# Side-chain swaps in a minibinder against a bacterial DUF1844 domain-containing protein

Target sequence: MEKTDFVELLHFLYILCWQALGKVPNPVSGKPEKNLQFAKRLIDILETLEVKTKGNLEEDEKTMLEDTLRDLRLNYVDEMSKEQSSDSSNNPESEQSQSKDEQGQTDNKNSDNS

Starting binder, 88 residues: SKFRTLFRILGIILVEILGEMKDENGNPIITESQFENVFYQLYLFLKSLMKRAGVKISDEEAKKIYKEELKEAKKEFKELVKKIEAAN

Co-folded model of the target and the binder:
């Protein structure tokens, strides 16, 4: 992939988000510092950037942004699920897929899964 | 220098953006350690951008500017967070 100033900006936001997800250590402290609220805000910023740049990106830039957002969203949902599972009883079977049946993004999938 | 000026301007913006990030109860969500990490990543990003634009700056000079700007930015971030917490 050709490195442009836009690609460098994306990488800046990308690394911050991975650090907030706890997947990359914070180089200042030397350890992972998970902050899922910050990760969500970074993902929201990237989504806004996708909307605001629509129709103005080269095809490889568009693909990189779309793929990056997909990966970040999946990891965000996975990390959110882990934090909820550690505190709740496992009444539903964990192998049950929950990604496709209810698409109310903020109402049903977040922290209040009952 | 152009690097210092740009870094100072972006640092001021970062203090406002990160210091105003709040949860649904109005509490700040960014720790001082996380702010410092964002500032460090900004330093790496700007150094890469400036070098690709053909600006010559030594790693020693860039690091010196980063440390000076970080010291001021951390102070401003702490004051903003404290103000927000006191208002809640």
């Amino acid at each position: 992939m050709e490195k442009t100033d836009f690609v460098e900006l994306l990488h800046f936001l990308y690394i911050l988000c991975w650090q907030a997800l706890g997947k990359v250590p914070n180089p200042v402290s030397g350890k992972p510092e998970k902050n899922l609220q910050f990760a969500k805000r970074l993902i929201d910023i990237l989504e806004t950037l996708e909307v605001k740049t629509k129709g103005n990106l080269e095809e490889d830039e568009k693909t990189m942004l779309e793929d990056t957002l997909r990966d970040l969203r999946l990891n965000y949902v996975d990390e959110m699920s882990k934090e909820q599972s550690s505190d709740s009883s496992n009444n539903p079977e964990s192998e049950q897929s929950q990604s496709k049946d209810e698409q109310g993004q903020t109402d049903n999938k977040n922290s209040d899964n009952s | 220098s152009k690097f210092r000026t740009l870094f100072r301007i972006l640092g001021i913006i970062l203090v406002e953006i990160l210091g105003e990030m709040k949860d649904e109860n109005g509490n700040p969500i960014i720790t001082e350690s996380q702010f410092e990490n964002v500032f460090y990543q900004l330093y790496l990003f700007l150094k890469s951008l400036m070098k690709r634009a053909g600006v010559k700056i030594s790693d020693e000079e860039a690091k010196k500017i980063y440390k000076e700007e970080l010291k001021e930015a951390k102070k401003e971030f702490k004051e903003l967070v404290k103000k927000i917490e006191a208002a809640n």

The target is a bacterial DUF1844 domain-containing protein. Its helices present a nonpolar patch made of Leu9, Phe12, Ile15, Leu16 and Phe38, bordered by acidic Asp5 and Glu8, polar Gln19 and Gln37, and basic Arg41. A target loop adds Asn26, Pro27, Val28, Glu33 and Asn35. The binder covers this site mainly with its second helix, helped by its first helix and the loop between them.

All structures and binding outcomes here are computed predictions, not assay measurements. Each trial applies one or more swaps to the best design so far, called the reference, and is compared with it.

## Trial 1: Glutamate 36 to aspartate

Binder Glu36, on the second helix, rests against Val28 in the target loop. Under the swap to aspartate, the interface is predicted to become stronger, and this design becomes the reference.

Asp36 keeps the charge on a shorter side chain and only grazes Val28 in this model. Binder Tyr40 now reaches that valine, while binder Arg52 loses its salt bridge to target Glu8. The shorter acid may leave room for the tyrosine ring, a more suitable partner for nonpolar valine.

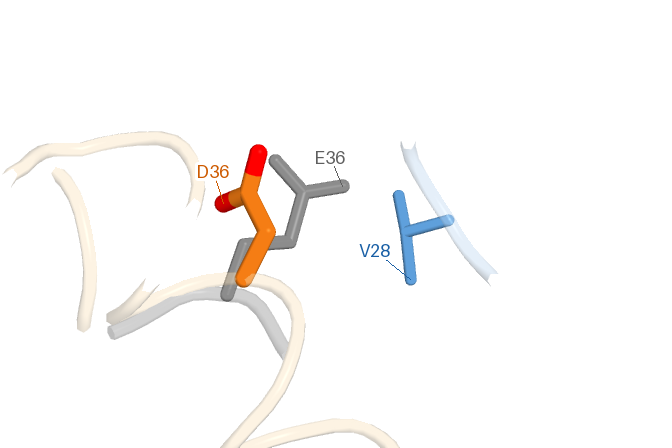
Glutamate 36 to aspartate beside target Val28, with the old side chain in gray, the new one in orange and the target residue in blue. These views use one predicted model apiece and draw its polar contacts as dashes; the description keeps to bonds found in a majority of the models.

## Trial 2: Serine 48 to lysine, lysine 82 to alanine

Binder Ser48, on the second helix, hydrogen-bonds to target Glu8, while Lys82, on the third, has no lasting contact with the target. The predicted verdict on this variant is an improved binder. Both swaps join Asp36 in the reference.

Lys48 forms a salt bridge with Glu8, and Ala82 stays out of the interface. Giving the acid a positive partner again is the likely benefit, although the trial does not separate the swaps.

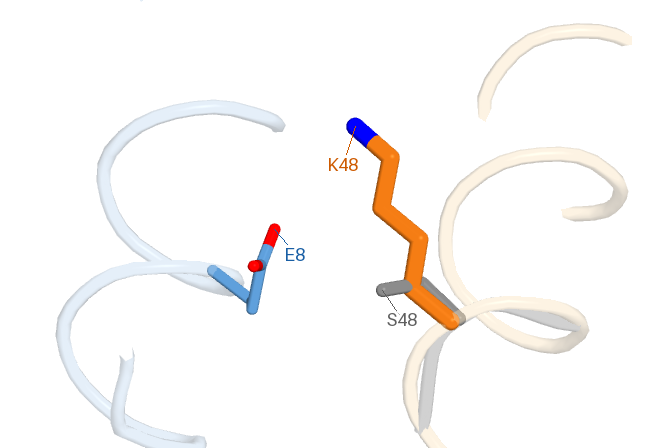
Serine 48 to lysine, shown with target Glu8.

## Trial 3: Glutamine 41 to serine

Binder Gln41, midway along the second helix, lies against target Phe12, Ile15 and Leu16. With serine there, computed binding comes out far weaker than for the reference, and the swap is dropped.

Ser41 still touches Phe12 and Leu16 but no longer reaches Ile15. So small a side chain probably leaves the middle of the interface underfilled.

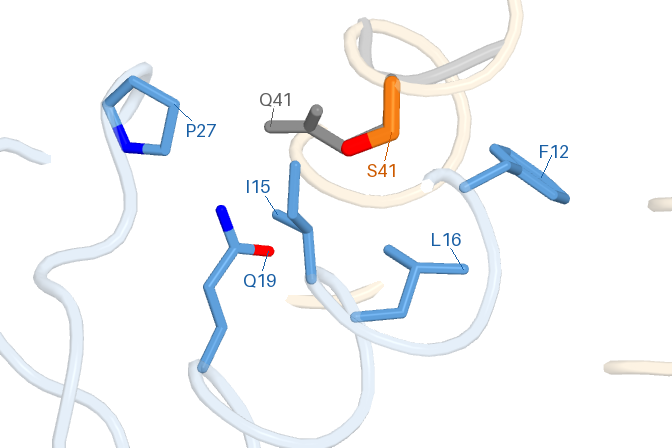
Glutamine 41 to serine among target Phe12, Ile15, Leu16, Gln19 and Pro27.

## Trial 4: Glutamine 41 to glutamate

This swap puts a similarly sized acid where binder Gln41 meets target Phe12, Ile15 and Leu16. What it does is reduce predicted binding, so the reference stands.

Glu41 keeps Phe12 and Leu16 and gains a hydrogen bond to target Gln19, but loses Ile15. The backbone hydrogen bond from binder Lys22 to target Arg41 also disappears. Burying a charge beside nonpolar residues plausibly costs more than the new bond returns.

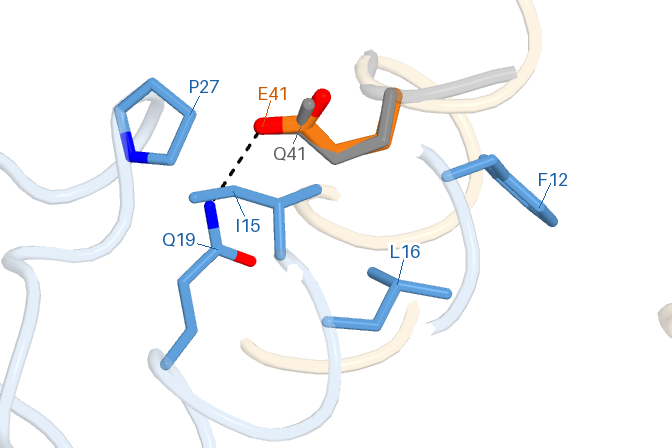
Glutamine 41 to glutamate, with target Phe12, Ile15, Leu16, Gln19 and Pro27.

## Trial 5: Phenylalanine 45 to tryptophan, arginine 52 to glutamine

On the binder's second helix, Phe45 nestles against target Glu8, Leu9 and Phe12. Binder Arg52 forms a salt bridge with target Asp5, touches Thr4 and hydrogen-bonds to the Lys3 backbone. Under these swaps, the interface is expected to become much weaker, and neither is kept.

Trp45 meets the same residues as phenylalanine, whereas Gln52 merely brushes Asp5. Losing arginine's charge and reach is a likely cost, though the larger ring may contribute too.

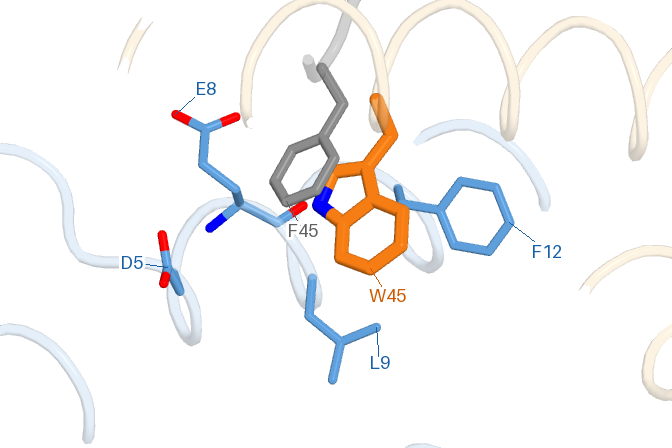
Phenylalanine 45 to tryptophan near target Asp5, Glu8, Leu9 and Phe12.

## Trial 6: Phenylalanine 45 to asparagine

A small amide replaces the binder ring that covers target Glu8, Leu9 and Phe12. The computed verdict is a severely impaired binder, so Phe45 stays.

Asn45 hydrogen-bonds to the Glu8 backbone and touches Phe12, but gives up Leu9. Target Glu8 also gains contact with binder Leu49 and a salt bridge with binder Arg52. These additions apparently cannot replace the broad nonpolar face of the ring.

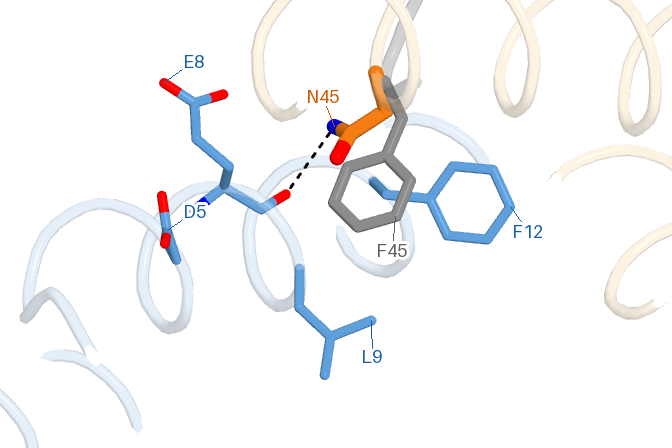
Phenylalanine 45 to asparagine, with target Asp5, Glu8, Leu9 and Phe12.

## Trial 7: Isoleucine 30 to valine, tyrosine 40 to histidine

Ile30, in the binder's loop, leans on target Phe38, and Tyr40, on its second helix, covers target Pro27 and Val28. With both swaps, modelled binding comes out far weaker than for the reference, which is retained.

Val30 still meets Phe38. His40 keeps Val28 but loses Pro27, and binder Lys22 loses its bond to target Arg41. A smaller, more polar ring may cover the target loop poorly, but the shorter valine could share the blame.

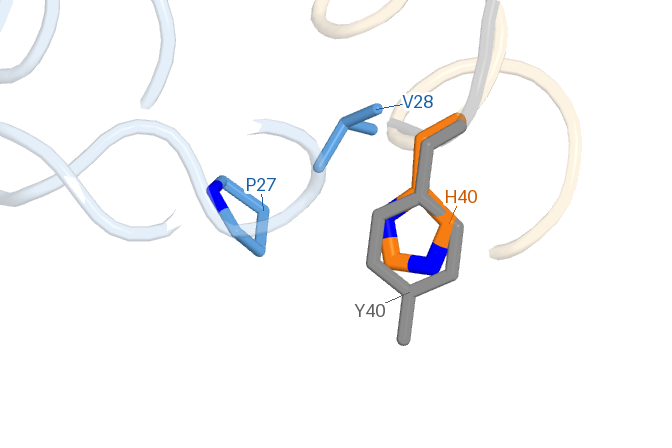
Tyrosine 40 to histidine beside target Pro27 and Val28.

## Trial 8: Aspartate 23 to glutamate

Asp23, in the binder's loop, makes only glancing contact with target Gln37. Lengthening it to glutamate basically leaves predicted binding as it was, and the reference is unchanged.

Glu23 is just as marginal a contact. Binder Asn37 gains target Pro27, while binder Lys22, Ser33 and Val38 lose interactions with target Arg41, Asn26 and Phe38, respectively. These shifts do not explain the level result.

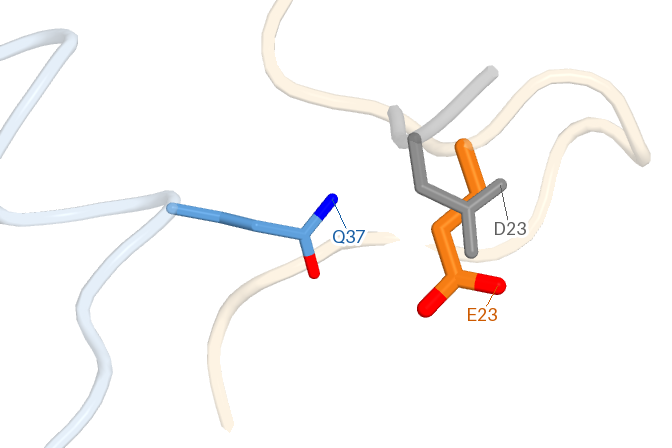
Aspartate 23 to glutamate, shown with target Gln37.

## Trial 9: Leucine 42 to glutamine

In the reference, Leu42 on the binder's second helix only skims target Phe12. Under the swap to glutamine, the interface is predicted to become far weaker, so leucine remains.

Gln42 actually makes fuller contact with Phe12, while binder Met21 loses target Arg41. A polar amide may be costly in this nonpolar setting, or may disturb how the binder's own helices fit together.

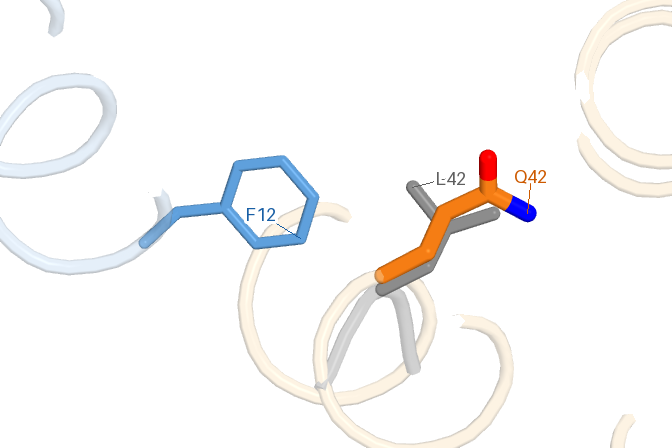
Leucine 42 to glutamine next to target Phe12.

## Trial 10: Isoleucine 30 to tyrosine, leucine 42 to methionine

Binder Ile30 sits against target Phe38, and binder Leu42 lightly touches target Phe12. The predicted verdict is an equivalent binder, and the swaps are not carried forward.

Tyr30 keeps Phe38, Met42 settles onto Phe12, and surrounding contacts show both gains and losses. Methionine, unlike glutamine, preserves the nonpolar character of position 42, which may be why it is tolerated here. The swaps could also offset each other.

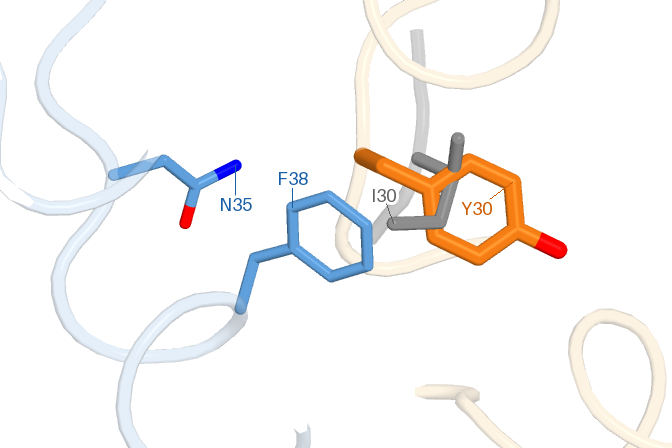
Isoleucine 30 to tyrosine, with target Asn35 and Phe38.

## Trial 11: Isoleucine 13 to leucine, glutamine 41 to leucine

Ile13, on the binder's first helix, makes no persistent target contact, while binder Gln41 spans target Phe12, Ile15 and Leu16. With leucine at both positions, computed binding comes out much weaker than for the reference, and both swaps are discarded.

Leu13 remains outside the interface and Leu41 keeps glutamine's partners, but binder Phe45 loses target Phe12. Branched leucine may crowd that neighbouring ring, though an effect of Leu13 on the fold cannot be excluded.

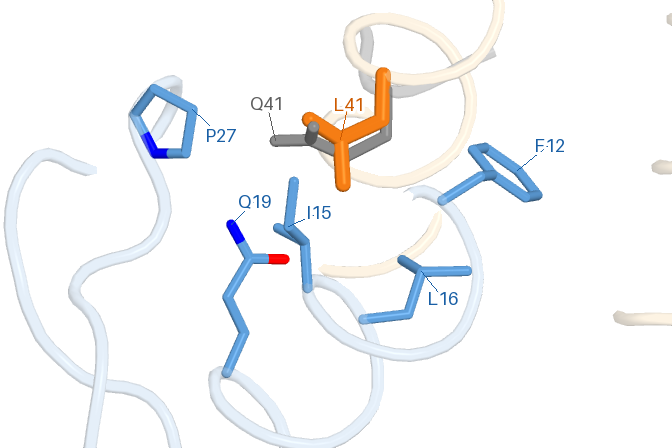
Glutamine 41 to leucine among target Phe12, Ile15, Leu16, Gln19 and Pro27.

## Trial 12: Glutamine 41 to asparagine

This swap keeps the amide of binder Gln41 but shortens the side chain lying on target Phe12, Ile15 and Leu16. Its effect is to reduce modelled binding, so the reference keeps glutamine.

Like glutamate, Asn41 loses Ile15 and bonds to target Gln19, while binder Lys22 lets go of target Arg41. Reach seems to matter even with the amide preserved. The Gln19 bond may be why these two variants suffer less than serine.

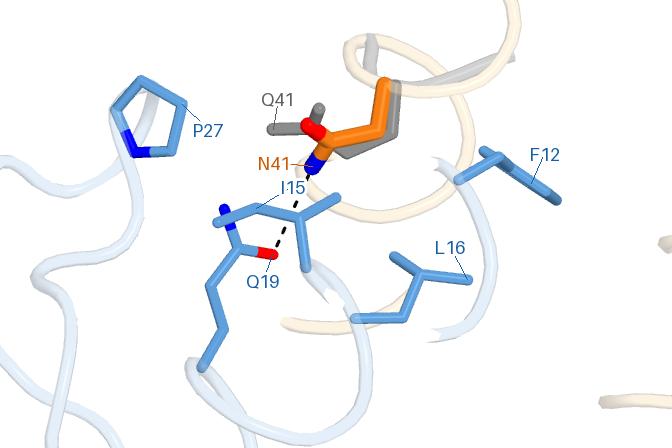
Glutamine 41 to asparagine, with target Phe12, Ile15, Leu16, Gln19 and Pro27.

## Trial 13: Aspartate 36 to alanine, glutamine 41 to leucine

In the current reference, binder Asp36 rests on target Val28, and binder Gln41 on target Phe12, Ile15 and Leu16. Under these swaps, the interface is expected to become far weaker, and neither is adopted.

Ala36 hardly reaches Val28, while Leu41 retains glutamine's contacts. Binder Arg52 regains its salt bridge to target Glu8, and binder Lys22 loses its bond to target Arg41. Leu41 is the suspect shared with trial 11, but Phe45 keeps its contacts here, so displacing that ring cannot be the whole explanation.

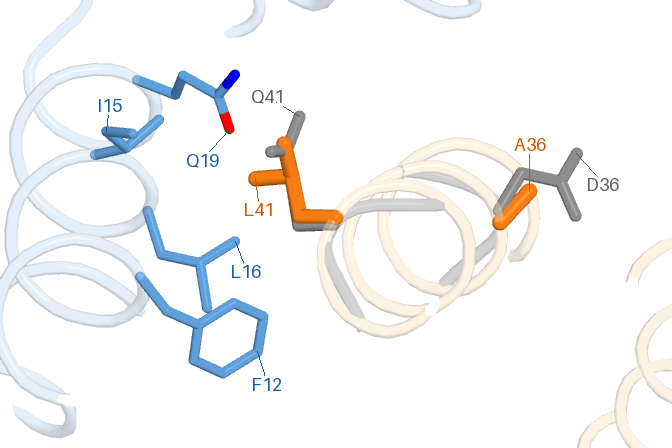
Glutamine 41 to leucine and aspartate 36 to alanine, with the old binder laid onto the new pose and target Phe12, Ile15, Leu16 and Gln19 drawn.

## Trial 14: Lysine 56 to aspartate

Lys56 lies in the loop after the binder's second helix and has no regular partner on the target. The computed verdict on reversing its charge is an equivalent binder, and the reference stays.

Asp56 does not engage the target either, so the charge is probably too remote to matter.

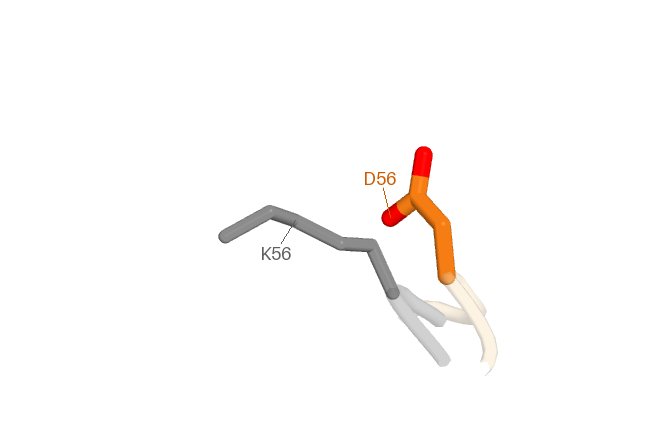
Lysine 56 to aspartate, with no target residue near enough to draw.

## Trial 15: Phenylalanine 45 to tryptophan

Binder Phe45, which contacts target Glu8, Leu9 and Phe12, is enlarged with Arg52 left in place. With tryptophan alone, predicted binding comes out weaker than for the reference, and the swap is set aside.

Trp45 has the same partners, so the contacts do not explain the loss, though the bulkier ring may fit less snugly. The steeper drop in trial 5 suggests that replacing Arg52 carries its own cost.

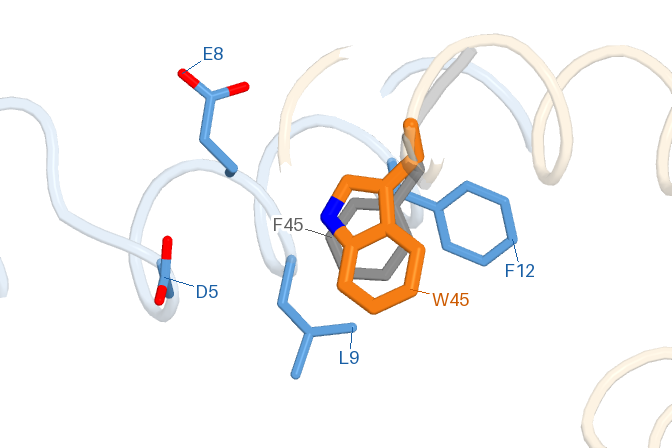
Phenylalanine 45 to tryptophan, shown with target Asp5, Glu8, Leu9 and Phe12.

## Trial 16: Isoleucine 30 to valine, glutamine 41 to leucine

Binder Ile30 touches target Phe38, and binder Gln41 touches target Phe12, Ile15 and Leu16. What this pair of swaps does is sharply reduce predicted binding, so the reference holds.

Both new residues keep those partners. Binder Gln34 gains target Phe38, while binder Phe45 again loses target Phe12. Every design with Leu41 fares much worse, suggesting that this position needs glutamine's shape or polar tip. Leucine is never tested alone, however, and Val30 also appears in the poor result of trial 7.

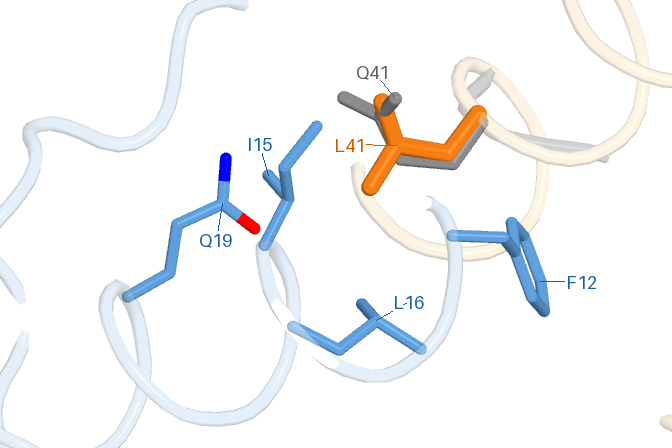
Glutamine 41 to leucine, with the old binder laid onto the new pose beside target Phe12, Ile15, Leu16 and Gln19.

## What the target wants from a binder

The best design comes from trial 2 and carries glutamate 36 to aspartate, serine 48 to lysine and lysine 82 to alanine. It is predicted to bind far better than the start, and its interface is modelled with confidence.

Final sequence: SKFRTLFRILGIILVEILGEMKDENGNPIITESQFDNVFYQLYLFLKKLMKRAGVKISDEEAKKIYKEELKEAKKEFKELVAKIEAAN

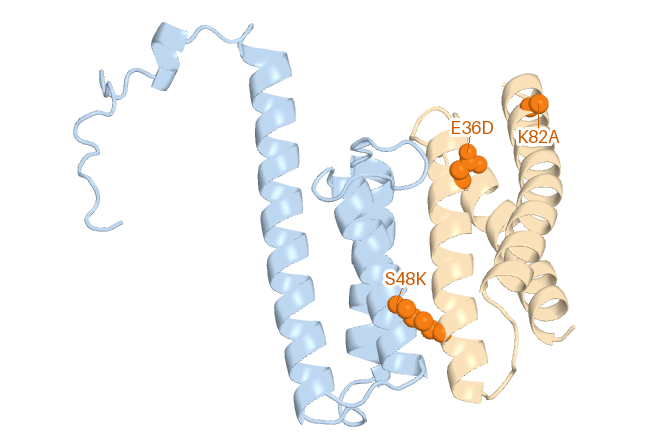
The whole final complex, with the target in pale blue, the binder in pale orange and the side chains that differ from the start as orange spheres.

At the centre, the predictions favor close-fitting side chains on the binder's second helix: long, neutral Gln41 across target Phe12, Ile15 and Leu16, a nonpolar residue at 42, and Phe45 over target Leu9 and Phe12. Facing target Glu8 and Asp5, they favor the positive charges of Lys48 and Arg52. At the target's Pro27 and Val28 loop, they favor short Asp36 alongside aromatic Tyr40.

The best design also keeps nonpolar Leu18, Met21, Ile30 and Val38 around target Phe38, and hydrogen bonds from binder Ser33, Gln34 and Asn37. Of these, only position 30 is varied, and never alone. The swaps at binder loop positions 23 and 56 make little difference.

The predictions argue against shortening or adding a negative charge at binder position 41, making 42 polar, and putting either a small amide or a larger ring at 45. With less certainty, because the swaps come in pairs, they also disfavor Leu41, Gln52, and Val30 together with His40.